The target is an MltR family transcriptional regulator from Gammaproteobacteria.

Target sequence: MSTNQNGNNNPVMEKMNEFTEFWEQLADENDRGVALSAGEMFSELLKEMLLRKLSDTKESKALIEGFNAPIGTYSARIKLAYALSYITEDEKKDLECIRKIRNEFAHSWRKVSFEDTKVVAQCKNLIHCDEDLKSPLSHLYRPPREQFNIGCTKLSHALLTHYLQDV

Starting minibinder: MTEEEYEEIKEWVVEELEEKLERVEEIMEENGSEDGEEVIDFVKRLIKKAENSPHAPSVYYNFRSYASFVIER

A model of the two together, with the target as the first chain:
């Protein structure tokens, strides 16, 4: 932990505060809102990671974000981050799993929930969703929605380790 | 969750966070260091959040997870 002249300019703590607020505000959202917002959060995190690795130019930004950016989608960002070894194979698999869950909610005009068979199956595929919880009430974490949130939290910690390696 | 389950998970989480906070404070005192002050403030905020309102189980999990991540960094 480095000394900072403004008292609170710590990138790790800043990101942790953002994650804290993000998940708190989603606690009361419906299942679709949770899945879509999580997908957007990880897509934006990948965007930030990739932009930090590229030169600070208009050309770099045009590749990653904006209208018709070649690496502008969640899927494209996962592929590039993995190809450049910025994320591990396990992280890639979890990011793809979250993308598939988000798509189940995004592509259906009918009601979808975390209890739907396809969504449950994807929640079980989350590598970072391990049920090694040591709480006396661990059964409260077993619903697929709770497992999804925990998996996302663990994945975000893993990605933050890579994101902050250059800081 | 029943009201009893909320109180139990809250008390369990707060106790764990307070134990982690105590350990960080002891390490800082032993080392004569103030480097952990921002971590201490963050964990104190998590304790307040846990105490001040009911949360979903995964949010209580997150408070513990965030505390561990920042303490170990």

All structures and binding outcomes here are computational predictions, and none has been measured.

The first step changes the binder's aspartate 35 to glutamate, serine 65 to leucine, phenylalanine 69 to methionine and valine 70 to tyrosine. Predicted affinity decreases sharply. Loop residue 35 has no steady partner, but on helix 3 Ser65 originally hydrogen-bonds to target His157, while Phe69 and Val70 together cover target Met13, Met16, His157 and Leu160. The variant cannot be placed reliably, so a poorer fit to this largely hydrophobic patch is only an inference. The starting sequence remains the working design.

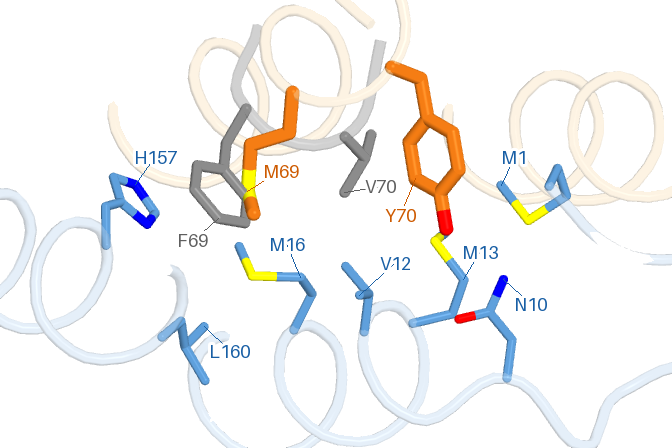
Phenylalanine 69 to methionine and valine 70 to tyrosine, overlaid on the earlier pose, with old side chains gray, new ones orange and target residues, including Met13, Met16 and Leu160, blue. In every panel, a dashed line is a polar contact in that particular model; some don't hold up in repeat predictions, and the text doesn't count them.

Next, glutamate 34 to proline is paired with asparagine 62 to threonine, and the modelled interface deteriorates badly. Glu34 lies in a loop without stable target contacts, whereas Asn62 on helix 3 hydrogen-bonds to target Thr153. A shorter, branched threonine may fit less well there, though no dependable pose emerges to confirm it.

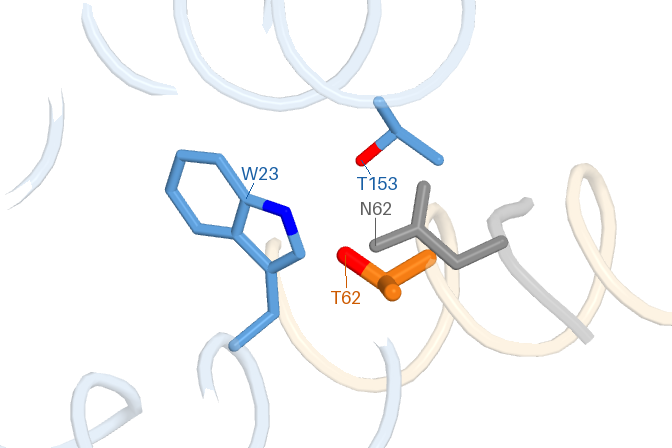
Asparagine 62 to threonine, beside target Trp23 and Thr153.

The third step combines aspartate 35 to leucine, glutamate 38 to glutamine, asparagine 62 to serine and tyrosine 66 to histidine. Predicted affinity is essentially unchanged. On helix 3, His66 gives up tyrosine's contacts with target Phe19 and Thr153 but adds a hydrogen bond to target His157. Leu35 meets target Asn10, while Gln38 and Ser62 only graze the surface. Gains and losses may cancel, and the working design stays as it is.

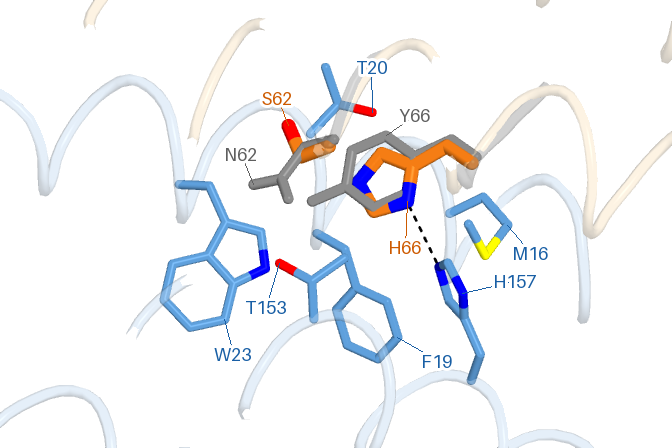
Tyrosine 66 to histidine and asparagine 62 to serine, with target Phe19, Thr153 and His157.

A variant with valine 39 to isoleucine, phenylalanine 42 to tyrosine, asparagine 62 to glycine and tyrosine 66 to glutamine underperforms in silico. On helix 2, Ile39 has no lasting contact, and Tyr42 adds a hydrogen bond to target Thr20. Gln66 bonds to target Thr20, His157 and the Met16 backbone, but binder positions 62 and 65 lose their hydrogen bonds. The new polar contacts may not repay those losses and the missing ring at 66.

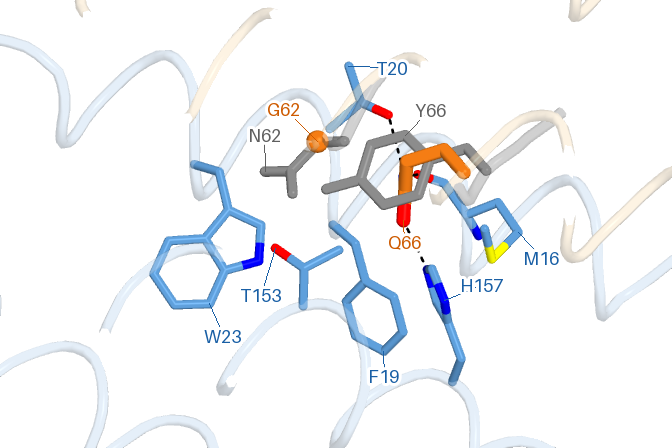
Tyrosine 66 to glutamine and asparagine 62 to glycine, near target Met16, Thr20, Thr153 and His157.

Changing arginine 23 to glutamate, glycine 36 to leucine, phenylalanine 63 to leucine and arginine 64 to tyrosine is expected to reduce affinity. The first two positions stay out of the interface. On helix 3, Leu63 loses phenylalanine's contact with target Glu24, while Tyr64 reaches target Leu133. Helix 1 also loses its packing against target Leu140 and Tyr141, which may outweigh new contacts with target Thr20 and Trp23.

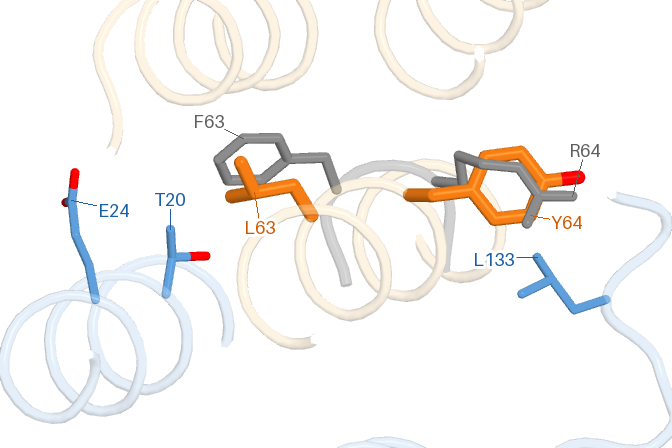
Phenylalanine 63 to leucine and arginine 64 to tyrosine, with target Thr20, Glu24 and Leu133.

The sixth step, lysine 49 to arginine with valine 59 to tryptophan, is predicted to destabilize the complex severely. Lys49 on helix 2 forms a salt bridge with target Glu24, and Val59 on helix 3 skims target Trp23, Glu24 and Ala27. Arginine preserves the charge, so crowding by two larger side chains is plausible, but the variant's placement is uncertain.

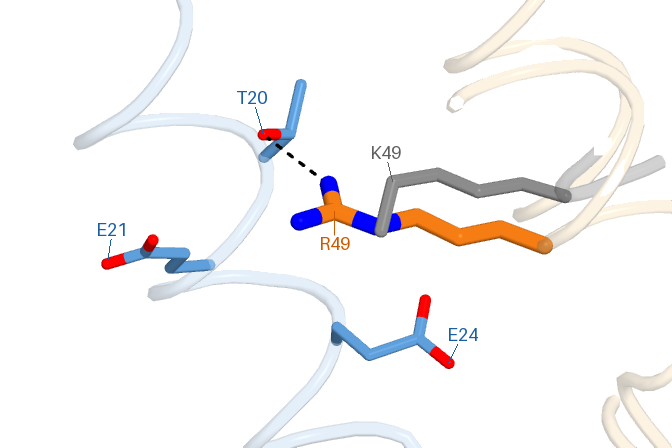
Lysine 49 to arginine, facing target Thr20, Glu21 and Glu24.

With glutamate 8 to tyrosine and serine 65 to glutamate, predicted affinity decreases. In the working design, Glu8 on helix 1 rests against target Leu137 and Ser65 bonds to target His157. Glutamate may be too long to reproduce serine's bond, although the modelled complex is too unreliable to tell.

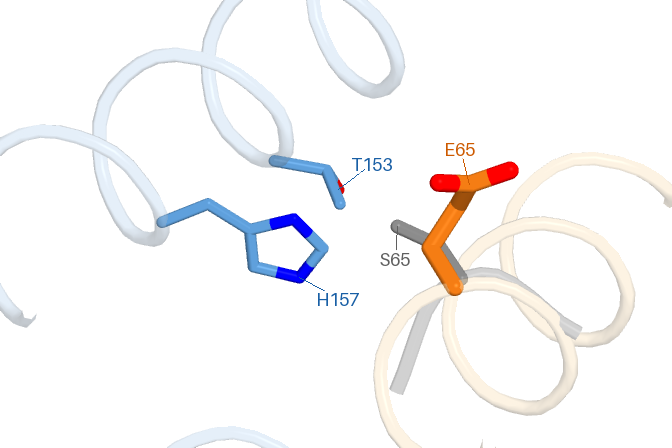
Serine 65 to glutamate, near target Thr153 and His157.

The eighth step brings aspartate 35 to leucine, phenylalanine 42 to threonine, asparagine 62 to histidine and tyrosine 66 to tryptophan. The modelled interface deteriorates, leaving no clear binding mode. Threonine probably cannot cover target Met13, Met16 and Asn17 as Phe42 does, and the larger residues at 62 and 66 may compete for room around target Thr153.

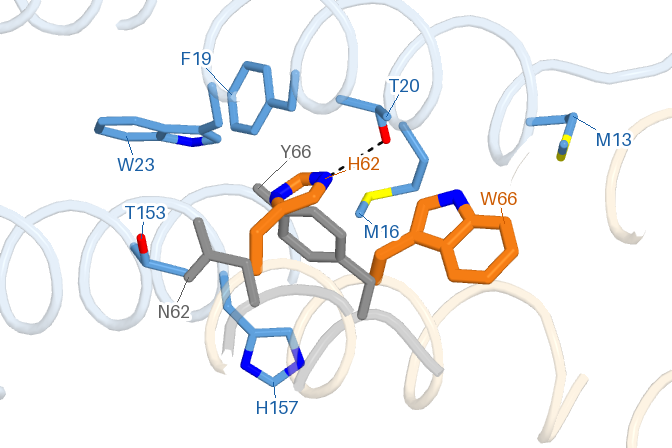
Tyrosine 66 to tryptophan and asparagine 62 to histidine, among target Met16, Trp23, Thr153 and His157.

Glutamate 5 to aspartate and tyrosine 61 to phenylalanine together are expected to reduce affinity. The shorter Asp5 on helix 1 no longer reaches target Leu140. On helix 3, Phe61 keeps its contact with target Tyr141 but loses target Leu133 and Ile150, and binder Ile9, Pro57 and Tyr66 also shed packing. Even conservative mutations can apparently loosen the fit well beyond their own sites.

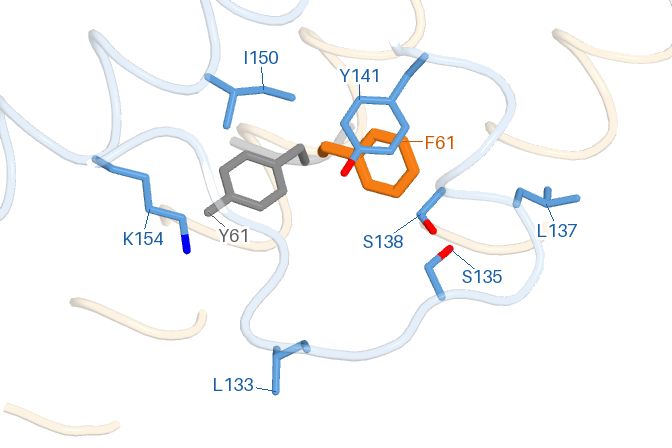
Tyrosine 61 to phenylalanine, with target Leu133, Tyr141 and Ile150.

The tenth step changes proline 57 to alanine and tyrosine 60 to leucine, and predicted affinity decreases steeply. Early in helix 3, Pro57 nestles against target Leu140, Tyr141 and Glu146, while Tyr60 just brushes that same tyrosine. Losing the rings could cost both packing and local shape, though the variant has no trustworthy pose to inspect.

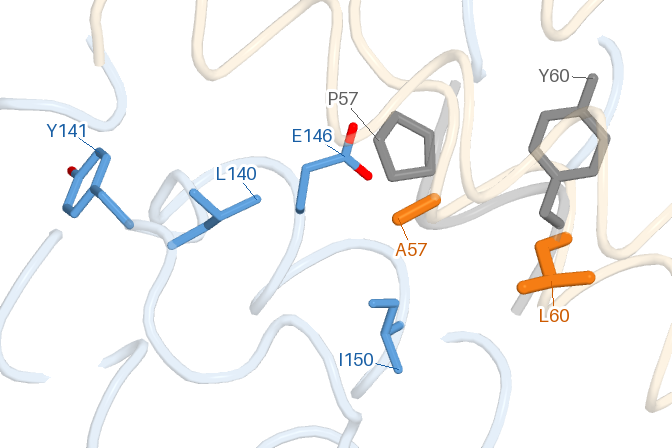
Proline 57 to alanine and tyrosine 60 to leucine, beside target Leu140, Tyr141 and Glu146.

Next come glutamate 5 to isoleucine, arginine 45 to aspartate, alanine 56 to leucine and tyrosine 61 to phenylalanine. This variant underperforms by a wide margin in silico, and its position on the target is unresolved. Arg45 on helix 2 normally hydrogen-bonds to target Asn17, which a short aspartate may not reach. Added bulk at loop position 56, near target Glu146, or altered packing at 5 and 61 could also contribute.

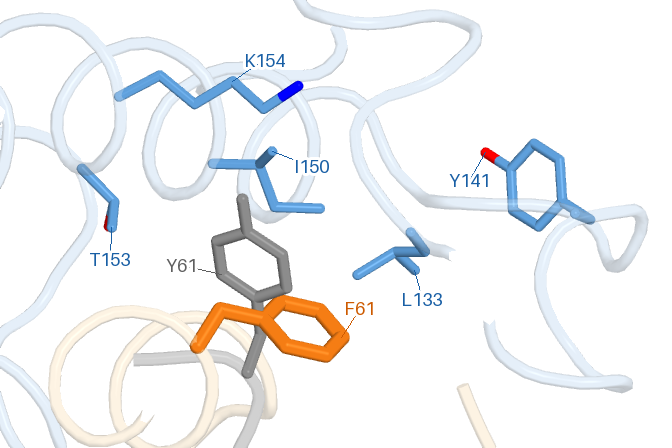
Tyrosine 61 to phenylalanine, amid target Leu133, Tyr141, Ile150 and Lys154.

Mutating methionine 1 to lysine and glutamate 38 to serine is predicted to destabilize the complex greatly. The binder's terminal Met1 lies against target Leu140, and Glu38 on helix 2 against target Asn10 and Met13. Both contacts may suffer, but without a credible new pose the size of the loss goes unexplained.

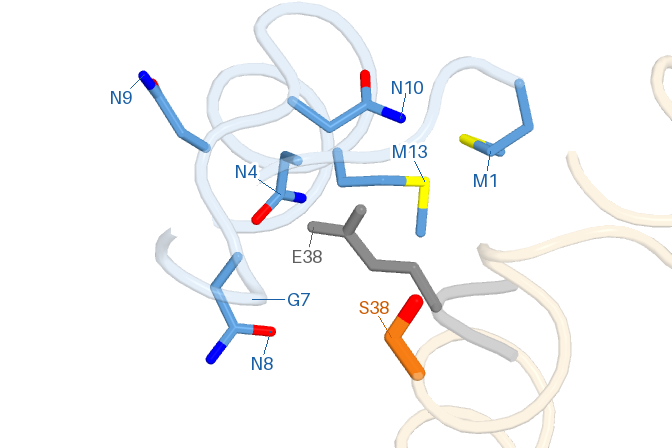
Glutamate 38 to serine, overlaid on the earlier pose near target Asn8, Asn10 and Met13.

The thirteenth step takes methionine 1 to leucine, glutamate 8 to lysine, isoleucine 9 to alanine and lysine 49 to arginine. Predicted affinity decreases, and the binding geometry becomes uncertain. Alanine removes most of the helix 1 side chain that touches target Tyr141, and arginine may alter the salt bridge to target Glu24. Neither effect can be separated from the changes beside target Leu137 and Leu140.

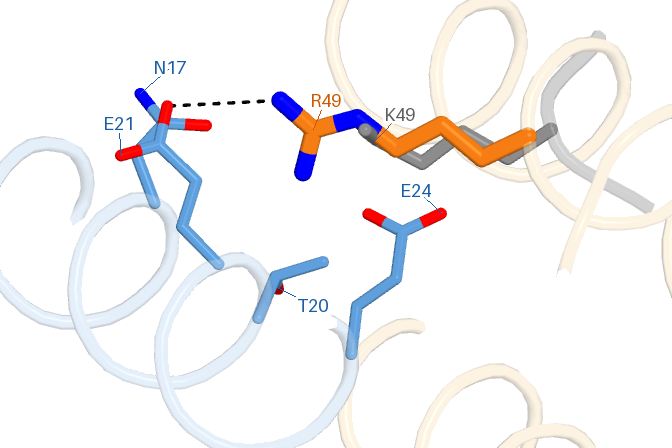
Lysine 49 to arginine, with target Asn17, Thr20, Glu21 and Glu24.

When isoleucine 9 to leucine accompanies tyrosine 66 to histidine, the modelled interface improves. Position 9 trades target Tyr141 for Leu137. His66 loses tyrosine's bond to the target's Phe19 backbone but still sits against target Met16, Thr20 and His157, and it hydrogen-bonds to His157 in place of binder Ser65. Binder Val59, Phe63 and Arg73 gain packing on target Glu24, Thr20 and Val12, respectively. A compact polar ring seems to suit this partly polar site, although histidine brings no net gain alongside the third step's mutations and cannot take sole credit. Both mutations enter the working design.

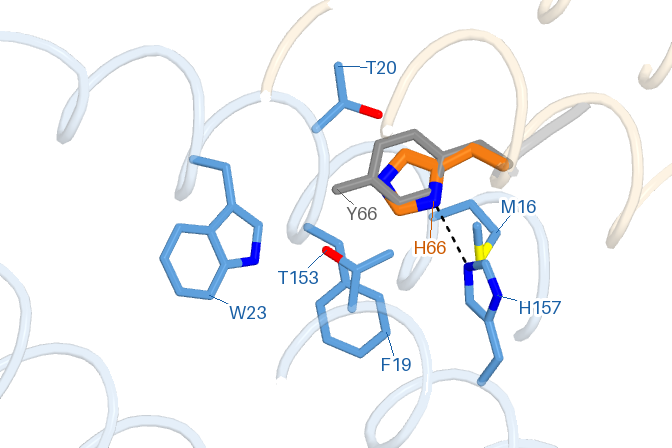
Tyrosine 66 to histidine, among target Met16, Phe19, Thr20 and His157.

On this background, the fifteenth step changes alanine 56 to histidine, asparagine 62 to glutamine, histidine 66 to tyrosine and phenylalanine 69 to glutamine. Predicted affinity decreases drastically, with no convincing pose. The mutations replace the hydrogen-bond partners of target Thr153 and His157 and enlarge a loop residue near target Ala27. Polar glutamine is also probably a poor substitute for Phe69 against target Met16 and Leu160.

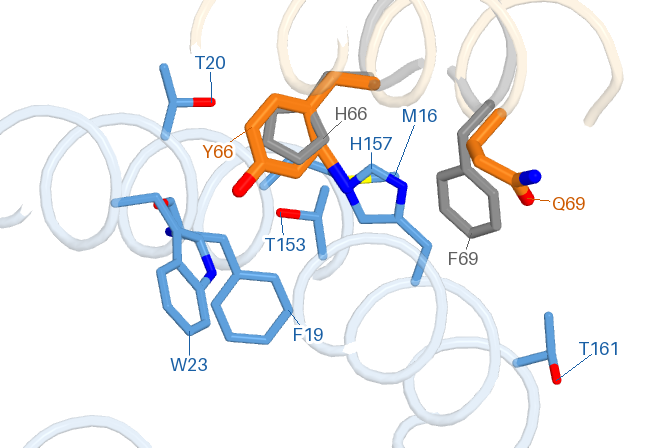
Histidine 66 to tyrosine and phenylalanine 69 to glutamine, near target Met16, Thr20 and His157.

A variant carrying glutamate 34 to proline, glutamate 38 to glutamine, serine 58 to glutamate and arginine 64 to tyrosine outperforms the working design in silico. On helix 3, Glu58 loses serine's hydrogen bonds to target Glu146 and Asn149 but extends its packing to target Ile150. Gln38 rests on target Asn10 instead of bonding to it, and Pro34, without a target partner, may stiffen its loop. Binder Asp35 and Asn62 gain hydrogen bonds to target Asn10 and Asn149, respectively. The contacts explain the gain only partly, since Glu58 sits near the like-charged Glu146 and Tyr64 forfeits a salt bridge to target Asp132. All four mutations are carried forward.

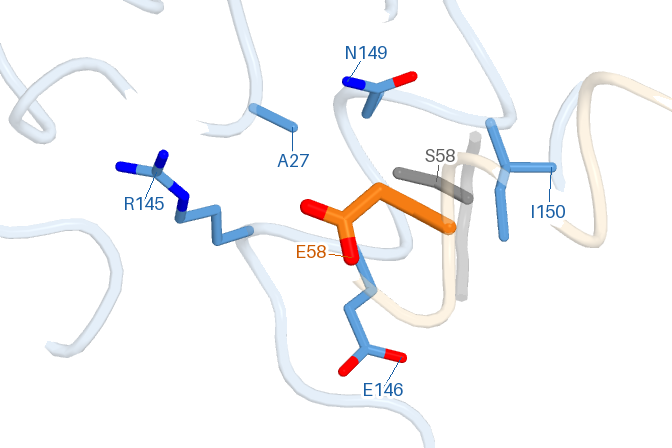
Serine 58 to glutamate, with target Arg145, Glu146, Asn149 and Ile150.

The seventeenth step, glutamate 5 to arginine with arginine 45 to alanine, is expected to reduce affinity sharply. Arg5 keeps only a light touch on target Leu137 and Leu140, Ala45 cannot hydrogen-bond to target Asn17 as arginine does, and helix 3 loses some packing on target Ile150 and Thr153. A new salt bridge from binder Glu58 to target Arg145 apparently fails to compensate.

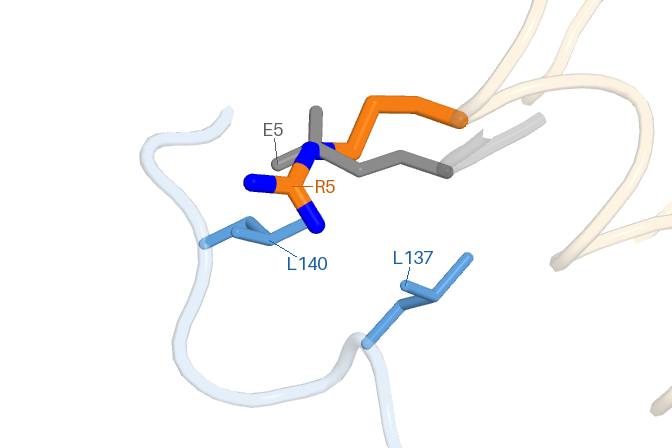
Glutamate 5 to arginine, beside target Leu137 and Leu140.

After glutamate 8 to lysine, glutamine 38 to aspartate, leucine 46 to arginine and serine 65 to glycine, the modelled interface deteriorates severely. This happens even though, on helix 2, Asp38 bonds to target Asn10 and Arg46 forms a salt bridge with target Glu24. Lys8 loosens from target Pro136, Glu58 leaves target Ile150, and glycine may weaken helix 3, but the contacts alone do not account for so large a drop.

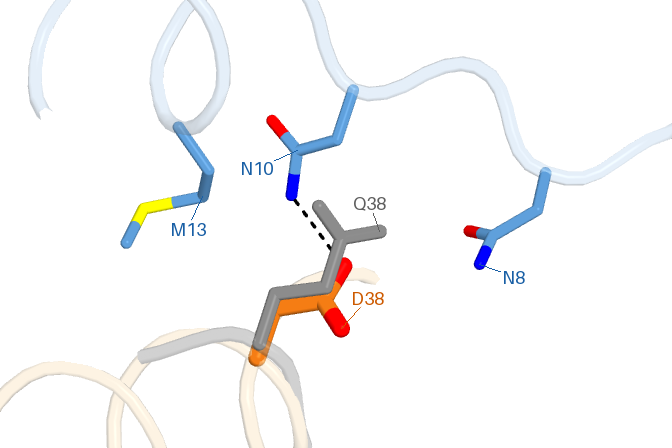
Glutamine 38 to aspartate, near target Asn8, Asn10 and Met13.

Pairing glutamate 8 to isoleucine with asparagine 62 to threonine is predicted to destabilize the complex. Ile8 preserves the contact with target Pro136. Thr62 still bonds to target Thr153 and now touches target Trp23, but loses the bond to target Asn149, suggesting that asparagine's amide bridges the site better. Binder Glu58 again exchanges packing on target Ile150 for a salt bridge with target Arg145.

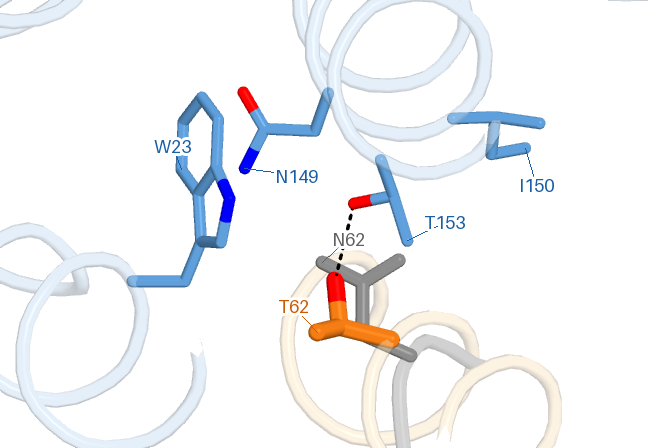
Asparagine 62 to threonine, with target Trp23, Asn149, Ile150 and Thr153.

The best design overall comes from the sixteenth step and far outperforms the start in silico. It carries Leu9, Pro34, Gln38, Glu58, Tyr64 and His66.

Final sequence: MTEEEYEELKEWVVEELEEKLERVEEIMEENGSPDGEQVIDFVKRLIKKAENSPHAPEVYYNFYSHASFVIER

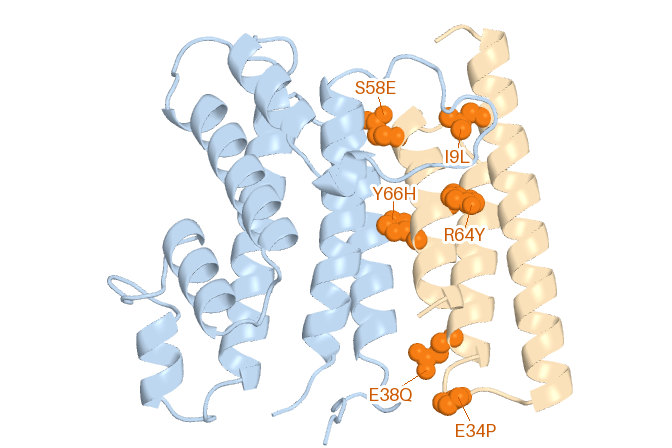
The whole final complex, with the target pale blue, the binder pale orange and side chains that differ from the start as orange spheres.

Because every step combines mutations, preferences at single positions remain inferences. The predictions favor a binder whose helix 3 carries the interface: hydrophobic Phe69 and Val70 over target Met13, Met16 and Leu160, a compact hydrogen-bonding ring at 66 beside target His157, and Asn62 bridging target Asn149 and Thr153. Earlier in that helix, they favor Pro57 on target Glu146, with Glu58 and Tyr61 reaching target Ile150. Helix 2 adds aromatic Phe42 on the target's methionines, a long hydrogen-bond donor at 45 for target Asn17, and positive Lys49 for target Glu21 and Glu24. On helix 1, Glu5, Glu8 and Trp12 pack along the target loop from Lys134 to Leu140.

The predictions disfavor variants that replace Asn62 or Glu5, shorten Arg45, strip the rings from 42, 57, 66 or 69, or place tryptophan at 59 or 66. They also caution against trading established packing for extra salt bridges or hydrogen bonds, which repeatedly appear in variants of lower predicted affinity.